Biochemist: Our target is TrmB, a sugar-specific transcriptional regulator from Planctomycetia, and the chain shown may be one domain of it. The binder is a nanobody, and both chains are numbered sequentially from their first residue.
Target sequence: MKKSSKNKRGSGSGRVRDGKQQGKDAMRDAKSGTAVSPATDSGNRWTFLTNHAHVLIVLHREPSIVLREVALKVGITERAVQRIIQDLEEEGFVKREKIGRRNHYEVLTDQPLRHAIEKHKSIGDLLNLVSE
Starting nanobody: QVQLVESGGGLVQSGDSLRLSCTASGRSIRYYWMGWYRQAPGKRRELVADISRGGGADYADSVKGRFTISRDNTKDTVYLQMNSLKPEDTAVYYCNALDLDIDRDYWGKGTQVTVSS

Folding the sequences together gives this model.
Amino acid sequence: MKKSSKNKRGSGSGRVRDGKQQGKDAMRDAKSGTAVSPATDSGNRWTFLTNHAHVLIVLHREPSIVLREVALKVGITERAVQRIIQDLEEEGFVKREKIGRRNHYEVLTDQPLRHAIEKHKSIGDLLNLVSE
Amino acid sequence: QVQLVESGGGLVQSGDSLRLSCTASGRSIRYYWMGWYRQAPGKRRELVADISRGGGADYADSVKGRFTISRDNTKDTVYLQMNSLKPEDTAVYYCNALDLDIDRDYWGKGTQVTVSS
């Protein structure tokens, strides 16, 4: 589904997204009857990290990335990215600064993770875990 | 999943105030970004206001200073206080809930607001 907003925004992120050589066609054969997109939809293939975590990781790796590219990398709409970044800013995990015509994002790595199960670890610990 | 029902629309005169309510059932609104959108005849649906789970609000330029969004998670209700209404505010107003974990919107059926001059 395409989701688009045509309204001009006045303030900040106010709110705008093979197989093996012989068995090469198993995915396409399954596609004809069953499950082309479900593995990429939220319903069939969960991930260990949330969209907030994924956005945070992308911003850390590419601090001057444009939001459309964040949306492509995470696999969500640009509107969702904007709202996630606002969540991250409000809770003190990310700062945004305008440098020239682009936003620059700083991830605050000393902040603890949020859940009681994990708050003995920091954002920096999470980023180190998933570093390339 | 979550179901949203708007109320409080009606016919009013220019300069009047209205308060819209959106009551949720099925799941608590505390899990969602909440918003109000509107659609005037012949126009696309546009954002009016939204509010984060933590209460941070943002507004379209055309309504800043006149409209206020708020949420009451204990009543599972989101409000839009609309002051100093103008004829250009005439539209169907829709409540929205966004689940960021799956990037999915939920919509109410809308409530009509008509502002006569």
Where does the nanobody sit?

Structural biologist: Mostly on target helices carrying Asn51, His52, Arg79, Ala80, Arg83, Ile84, Gln86, Asp87 and Glu90, with nearby loops adding Arg15, Arg17, Thr50, Ile76 and Thr77. It is a mixed surface: several arginines, an acidic patch and a small nonpolar area. Everything we say about structures and effects is a structural model's prediction, plausible but not tested by experiment.

Biochemist: The first step is S52T/D58N, both in CDR2. Binder Ser52 hydrogen-bonds to target Glu90, while Asp58 has no steady contact. What happens?

Structural biologist: The modelled interface deteriorates sharply, so the start remains the current lead. The model no longer places the binder with confidence, so no new contacts can be read. Thr is bulkier than Ser, which may matter beside Glu90, but the two mutations aren't separated.

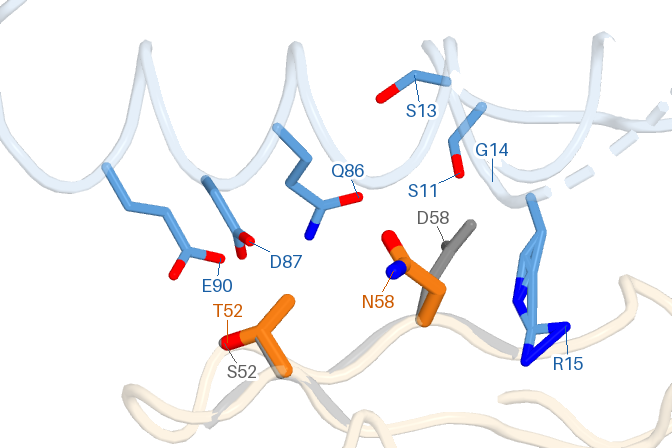
S52T/D58N laid onto the earlier pose, with old side chains gray, new ones orange and target residues, including Glu90 and Gln86, blue. In every panel, a dashed line is a polar contact in that particular model; some don't hold up in repeat predictions, and the text doesn't count them.

Biochemist: Next is G56T, also in CDR2. Gly56 only grazes target Gln86 and Glu90.

Structural biologist: This single mutation is predicted to destabilize the complex strongly, and it is dropped. Again the placement is uncertain. Gly has no side chain, so the likely problem is the added bulk of Thr.

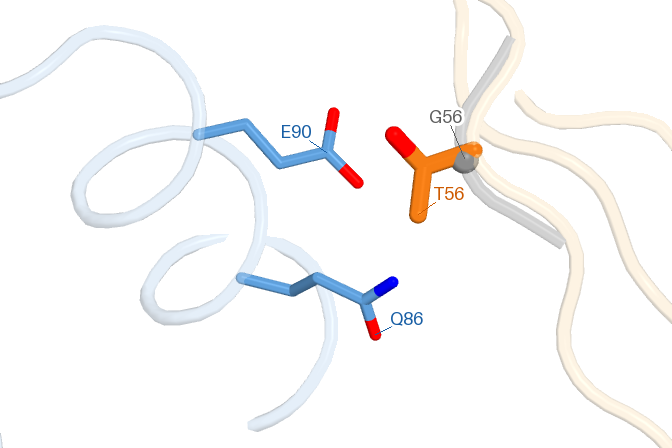
G56T laid onto the earlier pose, with target Gln86 and Glu90.

Biochemist: Now CDR3, with L100Y/D105N. Leu100 packs against target His52, Ala80, Arg83 and Ile84, and its backbone hydrogen-bonds to Asn51. Asp105 forms a salt bridge with Arg79.

Structural biologist: A large predicted loss, and the lead stands. No reliable pose emerges. Asn has no charge to offer Arg79, and Tyr is larger and more polar than Leu; either change could be responsible.

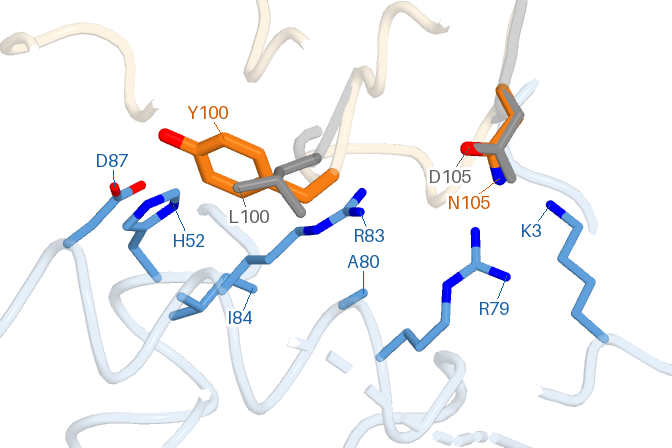
L100Y/D105N laid onto the earlier pose, with target residues including His52, Arg79, Ala80, Arg83 and Ile84.

Biochemist: The next step is N96T. Asn96, in CDR3, has no steady contact with the target.

Structural biologist: The modelled interface deteriorates, though less drastically than in the steps so far, and Asn96 stays. Thr96 doesn't touch the target either, yet the pose shifts. The contacts don't explain the loss.

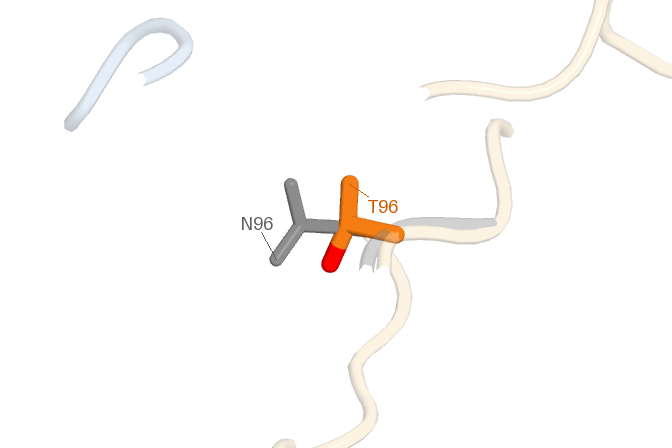
N96T, with the old binder laid onto the new pose; no target residue is close enough to be drawn.

Biochemist: D105A tests position 105 by itself, removing the side chain that pairs with target Arg79.

Structural biologist: It is predicted to destabilize the complex severely, so Asp105 is retained. The pose can't be trusted in detail, but losing the negative charge opposite Arg79 is a reasonable explanation.

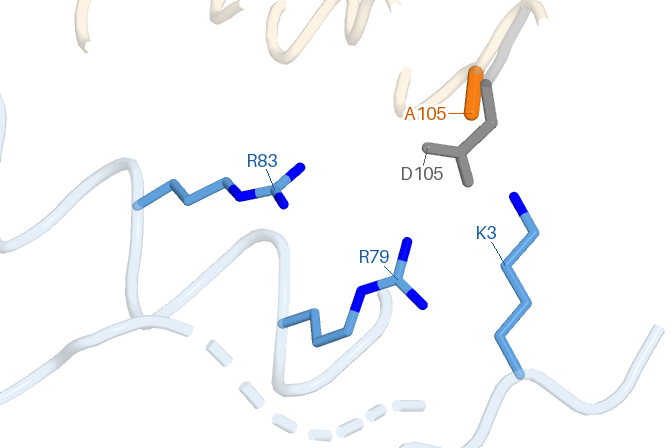
D105A laid onto the earlier pose, with target Lys3, Arg79 and Arg83.

Biochemist: W33F/I102D comes next. Trp33, in CDR1, packs on target Arg83, Gln86 and Asp87 and hydrogen-bonds to Asp87. Ile102, in CDR3, makes only slight contact with Asn51.

Structural biologist: Another severe predicted loss, and neither mutation is kept. The binder has no dependable placement. Phe is aromatic but can't form the side-chain hydrogen bond that Trp can, which may contribute; I102D could matter too.

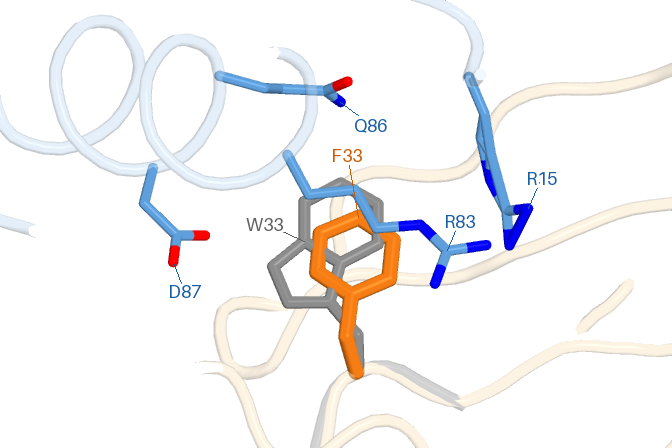
W33F laid onto the earlier pose, with target Arg15, Arg83, Gln86 and Asp87.

Biochemist: D50T/D101M changes CDR2 and CDR3 together. Asp50 forms a salt bridge with target Arg83, and the backbone of Asp101 hydrogen-bonds to Asn51.

Structural biologist: The modelled interface improves, and both mutations enter the current lead. Binder Thr50 only brushes Arg83, so that salt bridge is gone. Met101 keeps the backbone hydrogen bond and packs on the target's own Thr50. The pose shifts, and binder Leu98 now packs on Arg79. Met's larger nonpolar surface may help, but the pair was tested together.

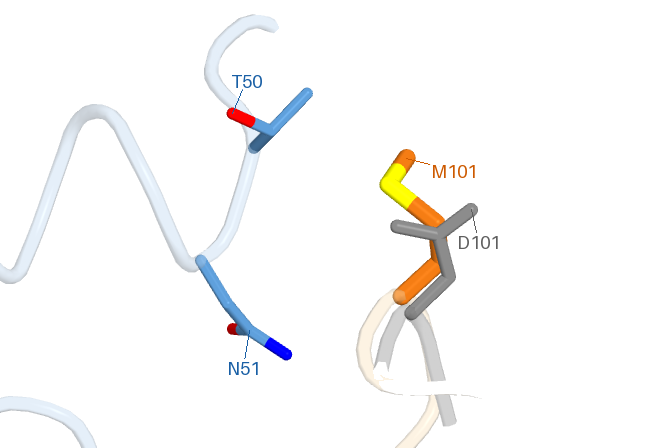
D101M, with target Thr50 and Asn51.

Biochemist: From that lead, W33F/M101D. Trp33 still has its contacts with Arg83, Gln86 and Asp87, and Met101 covers target Thr50.

Structural biologist: The complex is predicted to be far less stable, so Trp33 and Met101 remain. Phe33 still packs on Arg83 and Gln86 but loses Asp87. Asp101 keeps the backbone hydrogen bond to Asn51 but not the packing on Thr50. The pose shifts as well. Those lost contacts fit the result, without showing which mutation costs more.

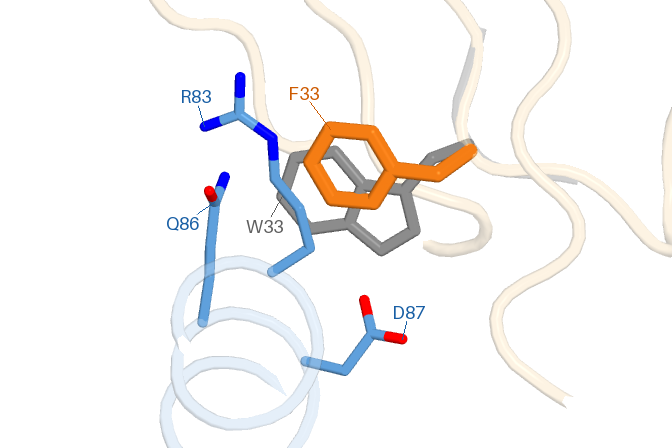
W33F, with the old binder laid onto the new pose and target Arg83, Gln86 and Asp87.

Biochemist: R104G removes a charged CDR3 side chain that has no steady contact with the target.

Structural biologist: The modelled interface deteriorates, and Arg104 is kept. Gly104 makes no steady contact either, although the pose shifts. Nothing in the contacts accounts for the loss.

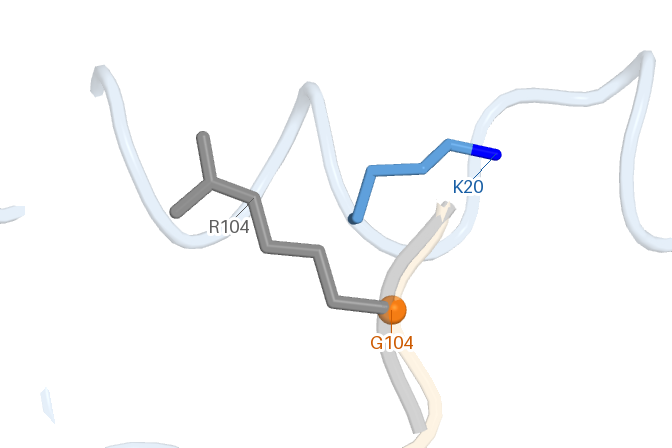
R104G, with the old binder laid onto the new pose and target Lys20.

Biochemist: S52D/R104T returns to Ser52, the partner of target Glu90, and again changes Arg104, which has no steady contact.

Structural biologist: The predicted loss is large, and the lead is unchanged. There is no trustworthy pose. Asp would bring a negative charge towards Glu90, a plausible source of repulsion, but R104T may also contribute.

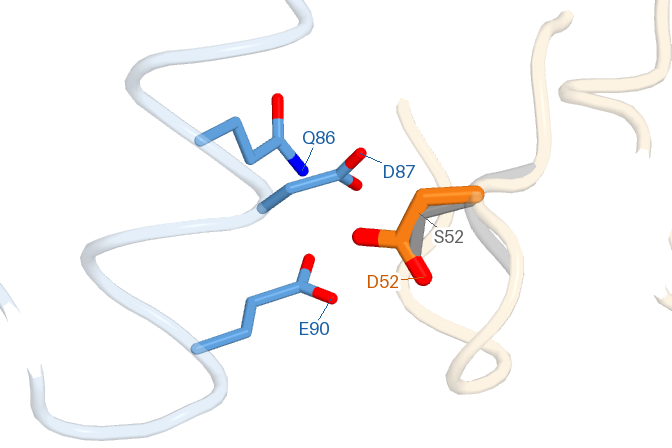
S52D laid onto the earlier pose, with target Gln86, Asp87 and Glu90.

Biochemist: S52R/D58E reverses the charge idea by offering Glu90 a positive side chain. Asp58 now lightly touches target Gln86.

Structural biologist: This too is predicted to destabilize the complex greatly, and both original residues stay. The placement is again unreliable. Opposite charge evidently isn't enough here. Thr, Asp and Arg are all larger than Ser, so limited room at position 52 may be the common thread, though each came with a second mutation.

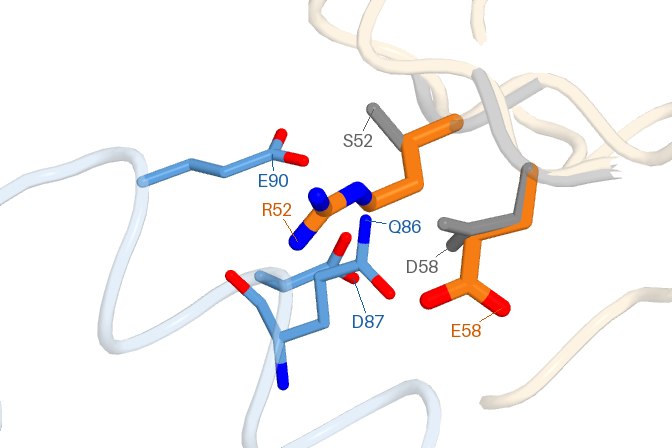
S52R/D58E laid onto the earlier pose, with target Gln86, Asp87 and Glu90.

Biochemist: L98D is a single CDR3 mutation. Leu98 packs on target Arg79.

Structural biologist: It is predicted to stabilize the complex, and Asp98 joins the lead. The new side chain forms salt bridges with both Arg79 and Arg83, and the pose shifts. A negative charge probably suits this arginine pair better than a nonpolar side chain does.

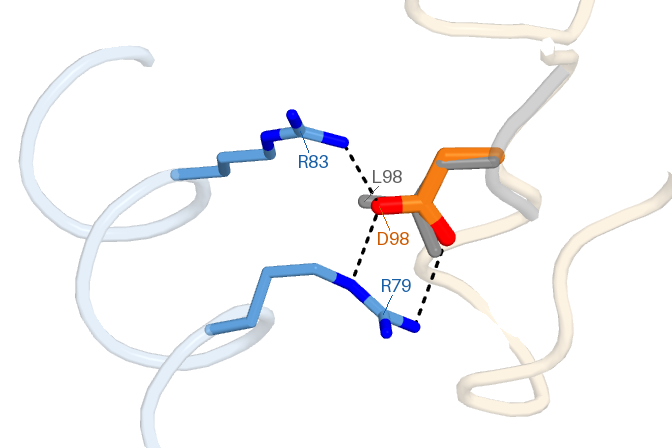
L98D, with the old binder laid onto the new pose and target Arg79 and Arg83.

Biochemist: T50D/D105L restores the original Asp in CDR2 and replaces the acid in CDR3. Binder Thr50 barely reaches Arg83, while Asp105 has its salt bridge with Arg79.

Structural biologist: The modelled interface improves again, and both mutations are carried forward. Asp50 forms salt bridges with Arg17 and Arg83, while Leu105 packs on Arg79. The pose is different. The regained charge pairing at position 50 may outweigh the one lost at 105, but the test doesn't separate them.

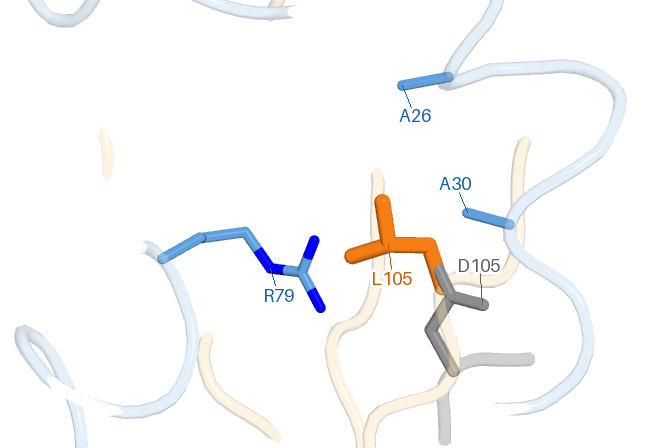
D105L, with target Ala26, Ala30 and Arg79.

Biochemist: W33Y/D98L tries another aromatic residue at 33 and undoes the acid at 98. Trp33 holds its usual contacts, and Asp98 pairs with Arg79 and Arg83.

Structural biologist: A steep predicted decline, so neither is adopted. No pose is reliable enough to show new contacts. Leu98 can't form salt bridges with the two arginines, which agrees with L98D helping on its own. The share due to Tyr33 is unknown.

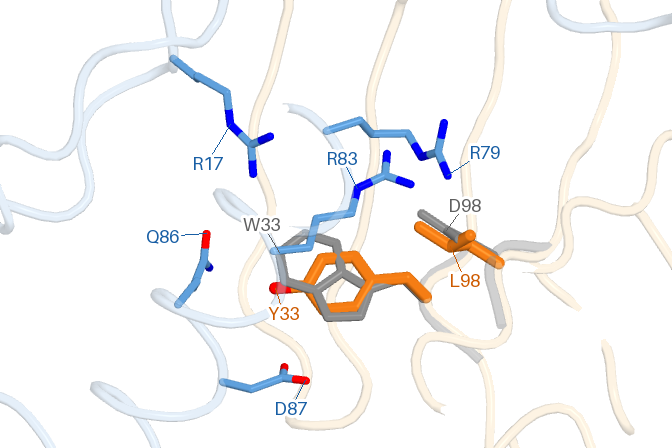
W33Y/D98L laid onto the earlier pose, with target Arg17, Arg79, Arg83, Gln86 and Asp87.

Biochemist: M101S/L105D shortens the side chain on target Thr50 and puts the acid back at 105, where Leu packs on Arg79.

Structural biologist: The modelled interface becomes much worse, and the lead keeps Met101 and Leu105. Ser101 still touches Thr50 and keeps the backbone hydrogen bond to Asn51. Asp105, however, finds no steady contact in a different pose. The lost packing on Arg79 is a likely factor, but M101S may add to it.

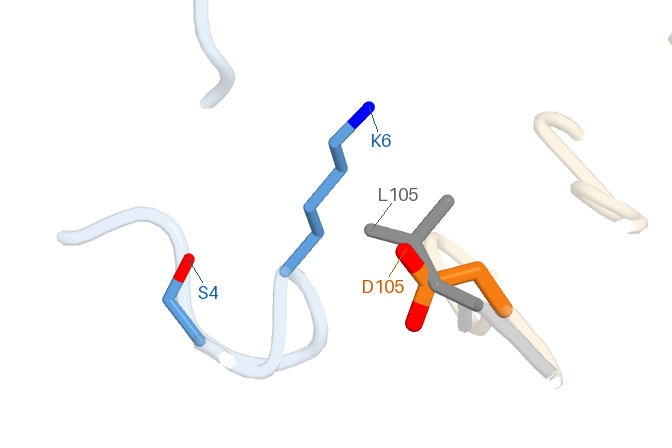
L105D, with the old binder laid onto the new pose and target Ser4 and Lys6.

Biochemist: Which design finishes as the best?

Structural biologist: The one from T50D/D105L. It differs from the start by L98D, D101M and D105L, with Asp50 back in place, and its interface is predicted to be far better than the starting one.
Final nanobody: QVQLVESGGGLVQSGDSLRLSCTASGRSIRYYWMGWYRQAPGKRRELVADISRGGGADYADSVKGRFTISRDNTKDTVYLQMNSLKPEDTAVYYCNADDLMIDRLYWGKGTQVTVSS

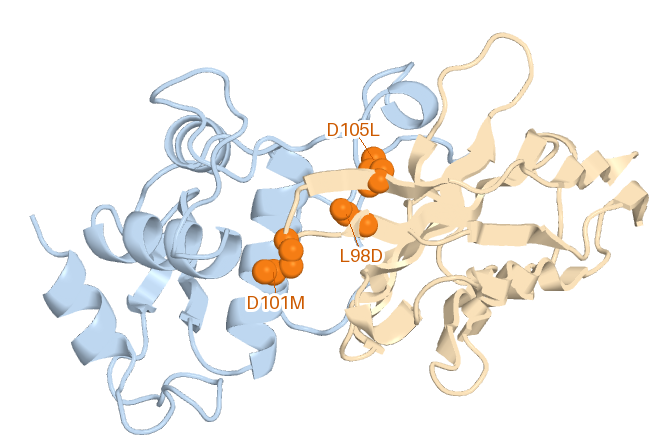
The whole final complex, with the target pale blue, the binder pale orange and the side chains that differ from the start as orange spheres.

Biochemist: So what does this target want from a binder?

Structural biologist: The predictions favor acids facing the arginines. Asp98 has the clearest support, since it helped as a single mutation. Asp50 pairs with Arg17 and Arg83, and Asp58 with Arg17. Asp103, never varied, hydrogen-bonds to Thr77 and pairs with Arg79.

Biochemist: And the nonpolar contacts?

Structural biologist: They favor Trp33 over Phe or Tyr, Leu100 on His52, Ala80, Arg83 and Ile84, and Met101 on Thr50, though every alternative there was tested in a pair. Position 105 depends on context: losing the acid was costly in the starting design, yet Leu appears in the best one, where Asp98 already serves Arg79.

Biochemist: What should a designer avoid?

Structural biologist: Bulk at Gly56, and probably at Ser52 beside Glu90. It also seems unwise to treat residues that don't touch the target as free to change: N96T and R104G both look harmful, for reasons the contacts don't reveal.